The target is a bacterial ABM domain-containing protein, possibly one domain of a longer chain. The binder, an antibody Fv, meets it where a helical stretch lies beside a β-strand, on a surface of mixed charged and hydrophobic side chains.

Target sequence: MAVTLRYVFSIPTAKEGEFTKWLHEEKASLNEQPGLIGGKVYKSIQADSKFNFINVAIWESEEQYRQAYEKHVPRAKARLVELGAEITRGSYQVALEY

Starting Fv: VH: EVQLVESGGGLVQPGGSLRLSCAASGFQDSDDFAHWVRQAPGKGLEWVASILVSDGSISYADSVKGRFTISADTSKNTAYLQMNSLRAEDTAVYYCAREDFGFSDEILTLVNLDYWGQGTLVTVSS VL: DIQMTQSPSSLSASVGDRVTITCRASQSIYSYLAWYQQKPGKAPKLLIYSASRRPSGVPSRFSGSRSGTDFTLTISSLQPEDFATYYCQQLAGLLITFGQGTKVEIK

This is the structural model for those sequences.
């Protein structure tokens, strides 16, 4: 069953450029993962948002996303720490479409 | 349930070698970091080495570079610390530690040493 | 290299006291600081992660806070089982550094 992944990032303003460059580097690896249907990363348009980036991705199953993301997060730890990232995550199903 | 068991400690003369093992069980993922941390008698904690099990990325404390080698065997879910050219100041209890990757956690932790073994004693003495 | 200065090195306190331990980083480490408790003859146990987060099973009397490069562990009402040595830990890349430790002793 398809699931929607949400990752919410708090990235220090001074590190936003490096973070987006890192996201482009990670995109190729994620596109190779079985089960990824597609995703977007959004940047907050509010000046003082603590959580300034959101990744929303749709996967064929929760298991496929778990395998892909849990492998990638350990690989990326040094870069995420250097970028000052604070991250929250969750998985969702569609409750309402309009 | 997660368990870490160290082995391989003992008494060795200066200049000698030992190989420590850390067997892990109860982990859901095999691609996380394994760490070695040591504690000399009556002293504080000192990080020694880390390996990312999935791709073999490695880091060492300056105090052990060139003398110690960390490795992992994913088929046995075991990390190793090969210690060569041992010195008196290497005398310590050696702990292995692993992170809780925490797939179900809403707050994704990046580097915490969630799980620790009971330690194995290495004594370097004449 | 990031240096961690942990203070005090030891303190004496009574059951029920509020205890405060500090770690100062030599440069910004954001919120990448953890606190550990270690009792004699035992492995360390994680108390606080990400500067202020408490893992499941850790009593609510333990709390952490951050102000810039200063990090604080607070025990709001010291219990008999809290007499132990406490360590802060930071991360820079894959390099891990512990503070020197704070021994909390019964008065």
């Amino acid at each position: 069953m398809a699931v929607t992944l949400r990752y919410v990032f708090s990235i220090p303003t001074a590190k936003e450029g490096e973070f987006t460059k890192w996201l482009h580097e990670e995109k190729a690896s994620l596109n190779e993962q079985p089960g990824l249907i597609g995703g977007k990363v959004y940047k907050s348009i509010q000046a003082d948002s603590k959580f300034n980036f959101i990744n929303v991705a749709i996967w064929e199953s929760e298991e496929q996303y778990r395998q892909a993301y849990e492998k990638h997060v350990p690989r990326a730890k040094a870069r995420l720490v250097e970028l000052g990232a604070e991250i929250t995550r969750g998985s969702y199903q569609v409750a309402l479409e309009y | 349930e997660v368990q870490l068991v160290e082995s391989g400690g003992g008494l060795v003369q200066p200049g000698g070698s030992l190989r420590l093992s850390c067997a892990a069980s109860g982990f859901q993922d095999s691609d996380d970091f394994a760490h070695w941390v040591r504690q000399a008698p009556g002293k504080g904690l000192e990080w020694v080495a880390s390996i990312l099990v999935s791709d073999g990325s490695i880091s060492y404390a300056d105090s052990v570079k060139g003398r110690f080698t960390i490795s992992a065997d994913t088929s046995k879910n075991t990390a190793y610390l090969q210690m060569n050219s041992l010195r008196a100041e290497d005398t310590a209890v050696y702990y292995c530690a692993r992170e809780d990757f925490g797939f179900s956690d809403e707050i994704l932790t990046l580097v915490n040493l969630d799980y620790w073994g009971q330690g194995t004693l290495v004594t370097v003495s004449s | 290299d990031i240096q961690m200065t942990q203070s005090p090195s030891s303190l004496s306190a009574s059951v029920g006291d509020r205890v405060t331990i500090t770690c100062r980083a030599s440069q910004s480490i954001y919120s990448y600081l953890a606190w550990y408790q270690q009792k004699p003859g035992k492995a360390p146990k994680l108390l606080i992660y990400s500067a202020s987060r408490r893992p499941s099973g850790v009593p609510s009397r333990f709390s952490g806070s951050r102000s810039g490069t200063d990090f604080t562990l607070t025990i709001s009402s010291l219990q008999p089982e809290d007499f132990a040595t406490y360590y802060c830990q930071q991360l820079a890349g894959l390099l891990i550094t512990f503070g020197q430790g704070t021994k909390v002793e019964i008065k």

All structures and binding effects described here come from modelling, and none is an experimental measurement. Numbering is sequential along each chain. Antibody residues are marked VH or VL, and unmarked residues belong to the target.

At the start, CDR-H3 pairs its backbone with strand residues Ile87 and Arg89 and reaches across to the helix, where VH Glu99 forms a salt bridge with Lys77. The light chain covers the area around Val81 and Gly84. Each step is compared with the template, the best design up to that point.

The first step, VH F33W in CDR-H1, is predicted to strengthen binding. Phenylalanine rests against Lys77. Tryptophan keeps that contact, extends onto Pro74 and hydrogen-bonds to its backbone. The indole probably suits this spot because it combines a broader face with an NH donor. The replacement enters the template.

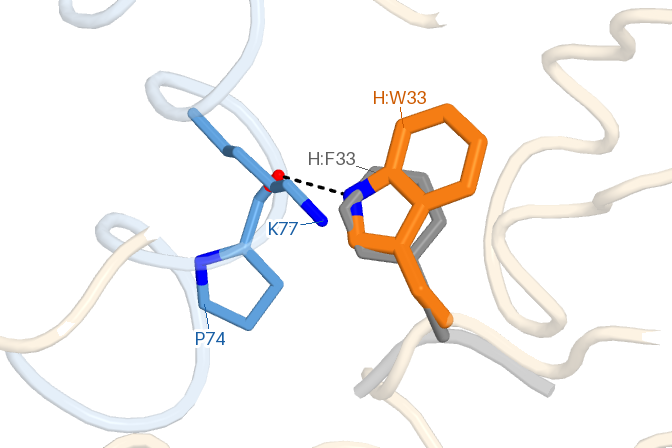
VH F33W beside target Pro74 and Lys77, with the old side chain gray, the new one orange and the target's residues blue. In every panel, a dashed line is a polar contact in that particular model; the discussion ignores those that don't recur across predictions.

With VH D31R, S104G and L108H plus VL S31T, the design falls far behind in the prediction. No reliable pose emerges, so only the old contacts offer clues. VH Asp31 pairs with Arg75, which an arginine could repel, and VH Leu108 lies among Tyr69, Val73 and Ile87, a hydrophobic setting that may not suit histidine. The other positions only graze the target.

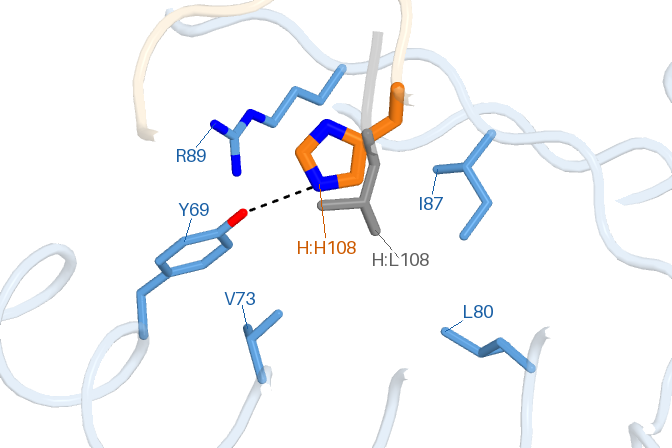
VH L108H with target Tyr69, Val73, Leu80, Ile87 and Arg89.

VH L108I alone makes the modelled interaction weaker. Isoleucine retains the backbone pairing with Ile87 but trades Tyr69 and Val73 for Tyr7 and Arg89. Hydrogen bonding from VH Phe101 to Tyr69 also disappears, as does a salt bridge from VH Glu106 to Arg6. Branching closer to the backbone may shift the loop unfavorably in this template, and leucine stays.

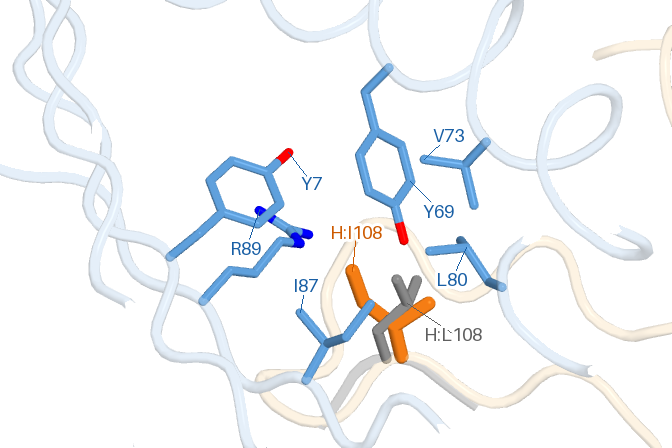
VH L108I among target Tyr7, Tyr69, Val73, Leu80, Ile87 and Arg89.

The pair VH L110F and VL Y32F comes out ahead in the prediction. At VH 110, leucine touches Leu80 and Val81, while the larger ring also reaches Val73 and Lys77, with a backbone hydrogen bond to the latter. VL Phe32 stays against Val81 and Gly84 but lacks the tyrosine's hydrogen bonds to the Leu80 and Ala85 backbone. Fuller hydrophobic coverage may outweigh that loss, although the two effects cannot be separated. Both are carried forward.

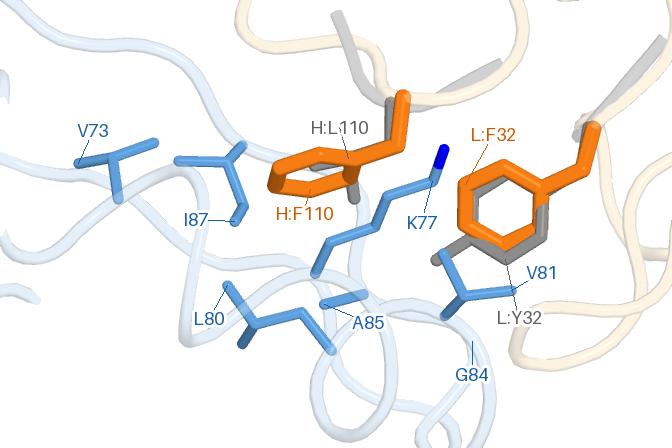
VH L110F and VL Y32F with target Val73, Lys77, Leu80, Val81, Gly84, Ala85 and Ile87.

Combining VH H35D and D55Y is predicted to weaken binding sharply, and the model finds no dependable pose. VH Asp55 in CDR-H2 forms a salt bridge with Arg75 that tyrosine cannot reproduce. VH His35 hardly reaches Lys77, but a charge at this usually sheltered position could disturb the antibody itself. Either could be responsible.

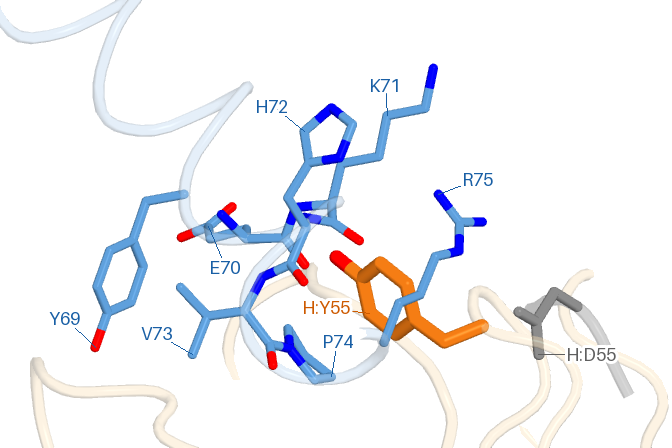
VH D55Y, laid onto the template's pose, near target residues Tyr69 through Arg75.

A step with VH L52S, F101I and L108I comes out behind in the prediction. VH Leu52 covers Pro74 and Arg75, whereas serine just brushes Pro74. The side chain at VH 101 moves from Pro74 to Tyr69, and VH Ile108 again leaves Val73 for Tyr7 and Arg89. VH Trp33 also loses its hydrogen bond to Pro74. A looser hold on the helix is a plausible cause.

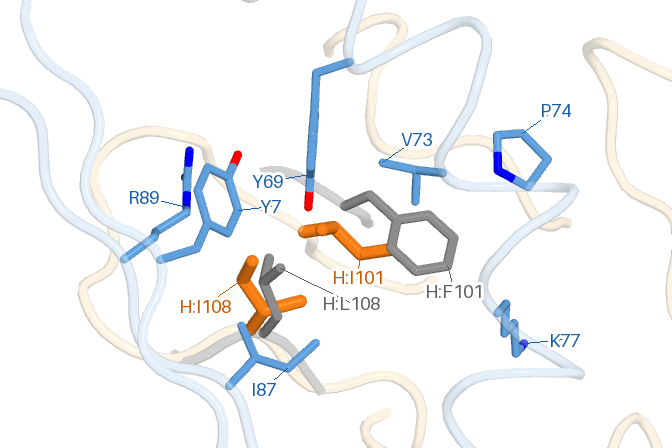
VH L108I and F101I with target Tyr7, Tyr69, Val73, Pro74, Lys77, Ile87 and Arg89.

After VH G102R, F103I and D105A with VL G93P, the modelled interaction gets much weaker, leaving no trustworthy pose. In the template, the three VH residues make backbone hydrogen bonds to Tyr69 or Arg89, and VH Phe103 spreads over Glu62, Tyr65, Arg66 and Tyr69. Losing that ring could be costly, and replacing glycines may strain both CDR-H3 and CDR-L3.

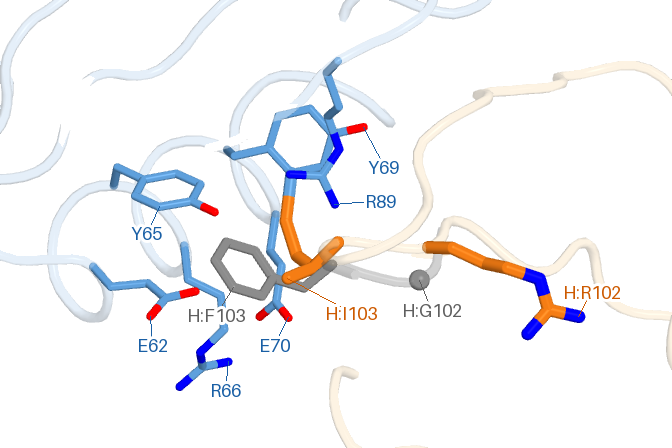
VH F103I and G102R with target Glu62, Tyr65, Arg66, Tyr69, Glu70 and Arg89.

VH D105S by itself leaves predicted binding about the same. Aspartate and serine both hydrogen-bond to Arg89 through their backbone, which likely explains why the negative charge is dispensable. The template is unchanged.

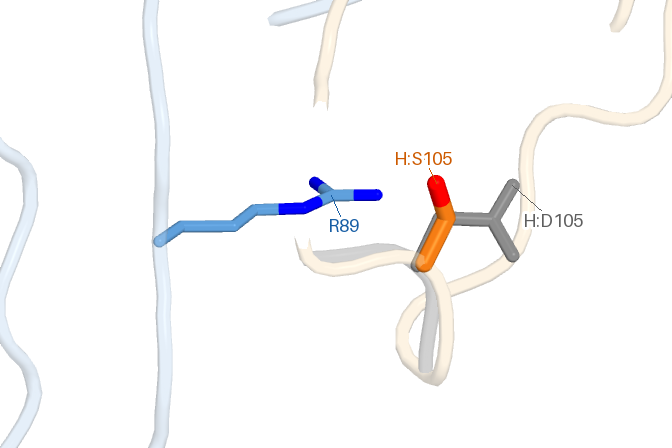
VH D105S beside target Arg89.

VH D31T with VL S31N and L91V also comes out level in the prediction. VH Thr31 leaves Pro74 for Glu70 and Lys71, hydrogen-bonding to the Glu70 backbone, and VL Asn31 turns a glancing contact with Glu86 into a hydrogen bond. The shorter VL Val91 keeps Val81 but loses Lys77. These gains and losses may cancel, and none of the replacements is kept here.

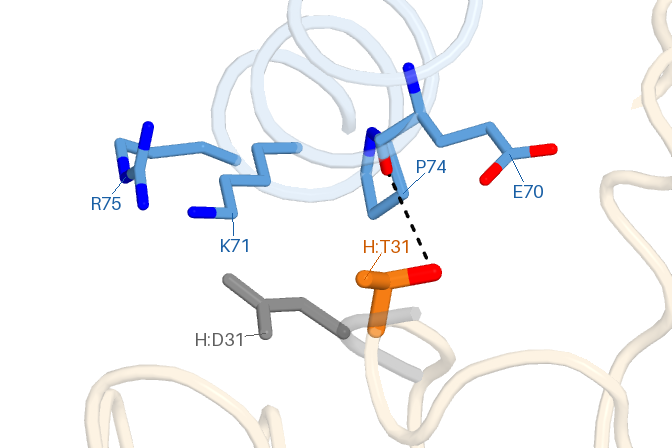
VH D31T with target Glu70, Lys71, Pro74 and Arg75.

The single replacement VL Y30S in CDR-L1 is predicted to weaken binding greatly, and the Fv no longer docks convincingly. Tyrosine lies against Pro12 and Gly84 in the target's loops. Such residues offer an exposed surface for a flat ring, which serine is probably too small to cover.

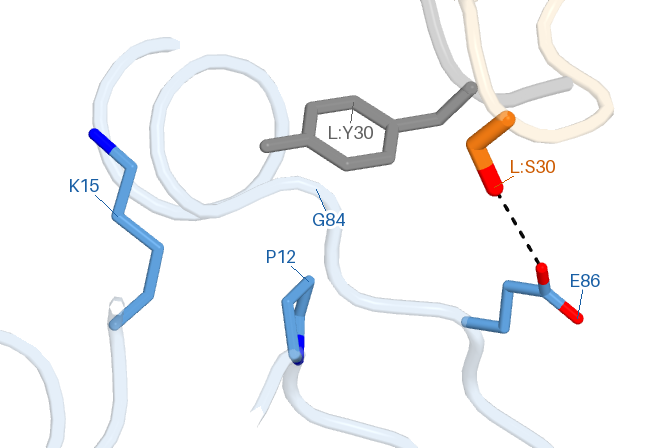
VL Y30S with target Pro12, Lys15, Gly84 and Glu86.

VH I107R and L108G together with VL Y30H and L94F land far behind in the prediction, without a credible pose. Glycine removes the VH 108 side chain from Val73 and Ile87, and histidine offers Pro12 a smaller, more polar ring. VL Leu94 normally rests on Lys77 and Ala78, while VH Ile107 only skims the strand. The cost cannot be assigned to any one replacement.

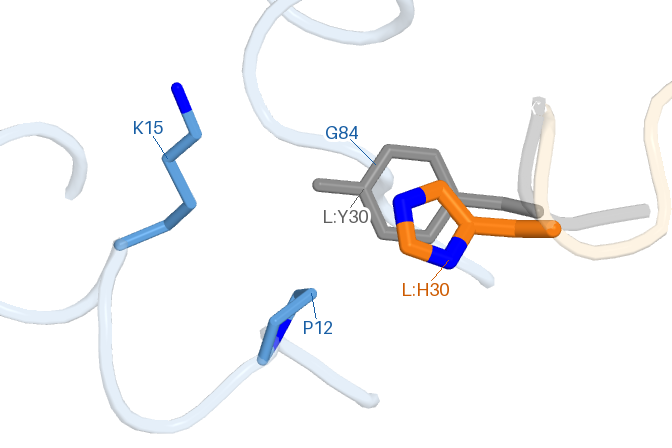
VL Y30H, laid onto the template's pose, with target Pro12, Lys15 and Gly84.

With VH D31T, F101N and D105S plus VL A92S, the modelled interaction gets stronger. VH 31 and VH 101 both give up Pro74, which VH Asp32 now contacts. VH Thr31 grazes Glu70, and VH Asn101 makes a backbone hydrogen bond to Tyr69. VH Ser105 keeps the bond to Arg89, and VL 92 stays at the fringe of Val81. Removing acidic groups near Glu70 might help, but the contacts do not clearly explain the gain. All four join the template.

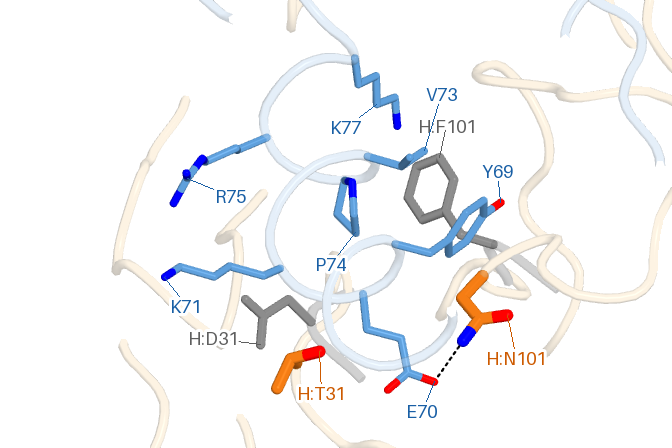
VH F101N and D31T with target Tyr69, Glu70, Lys71, Val73, Pro74, Arg75 and Lys77.

The combination of VH S54D and L108I with VL R53N is predicted to strengthen binding. VH 54, previously without a stable contact, now forms a salt bridge with Arg75. VH Ile108 again exchanges Val73 for Tyr7 and Arg89, but this time keeps Tyr69, while VH Phe110 picks up Val73. VL 53 has no lasting contact in either form. Since L108I alone fell behind in the prediction, the salt bridge is a plausible contributor, though isoleucine may also fit this template better. All three are adopted.

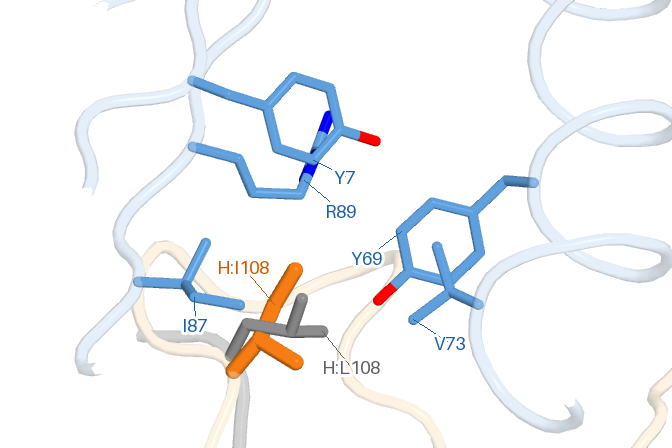
VH L108I with target Tyr7, Tyr69, Val73, Ile87 and Arg89.

VL Y30F makes no appreciable difference to the modelled interaction. Phenylalanine covers Pro12 and Gly84 as tyrosine does. Set beside the serine result, this suggests that the ring matters and the hydroxyl adds little. Tyrosine remains in the template.

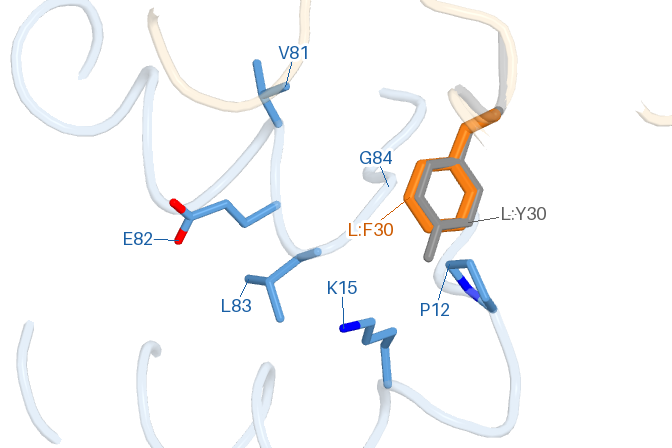
VL Y30F with target Pro12, Lys15 and Val81 through Gly84.

VH E99Q, F103L and I107A with VL L91A come out far behind in the prediction. Glutamine reduces the VH 99 salt bridge with Lys77 to a hydrogen bond. Leucine at VH 103 keeps Tyr69 and touches Glu70 but loses Tyr65 and Arg66. VL Ala91 loses Lys77 and scarcely reaches Val81, while VH 107 remains peripheral. VH Asp32 gains a salt bridge to Lys77, which apparently cannot make up for these losses.

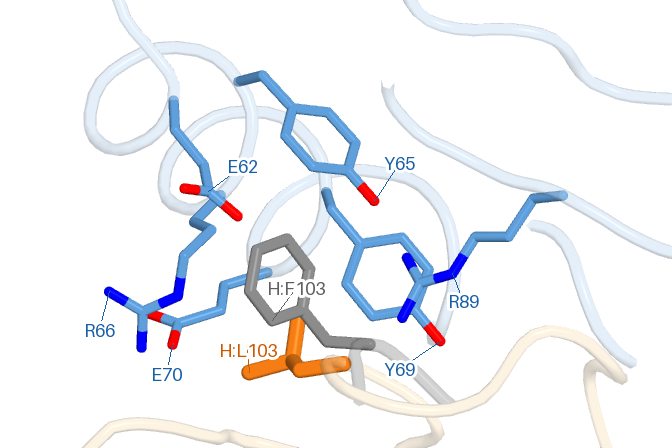
VH F103L with target Glu62, Tyr65, Arg66, Tyr69, Glu70 and Arg89.

The best design overall carries VH D31T, F33W, S54D, F101N, D105S, L108I and L110F, along with VL Y32F, R53N and A92S. It is far ahead of the start in the prediction, and its interface is modelled with confidence.

Final Fv: VH: EVQLVESGGGLVQPGGSLRLSCAASGFQDSTDWAHWVRQAPGKGLEWVASILVDDGSISYADSVKGRFTISADTSKNTAYLQMNSLRAEDTAVYYCAREDNGFSSEIITFVNLDYWGQGTLVTVSS VL: DIQMTQSPSSLSASVGDRVTITCRASQSIYSFLAWYQQKPGKAPKLLIYSASNRPSGVPSRFSGSRSGTDFTLTISSLQPEDFATYYCQQLSGLLITFGQGTKVEIK

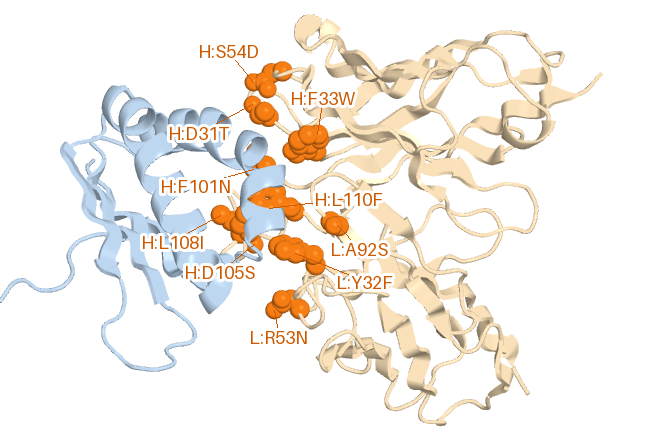
The final complex, with the target pale blue, the binder pale orange and side chains that differ from the start as orange spheres.

Against this target, the predictions favor aromatic rings on the exposed surfaces. The clearest cases are tryptophan at VH 33, against Pro74 and Lys77, and tyrosine or phenylalanine at VL 30, over Pro12 and Gly84. Evidence from combined replacements also supports phenylalanine at VH 103 and VH 110, leucine at VH 52 and VL 91, and acidic side chains facing the basic helix residues: VH Asp54 and Asp55 for Arg75, and VH Glu99 for Lys77.

They also favor keeping CDR-H3 paired with the backbone of Ile87 and Arg89. VH 105 accepts aspartate or serine, while VH 108 appears to need a hydrophobic side chain, with the choice of leucine or isoleucine depending on context. The changes to avoid are stripping the ring from VL 30 and, less certainly, shrinking the other hydrophobic contacts, removing the acidic partners of Arg75 and Lys77, or replacing the glycines at VH 102 and VL 93.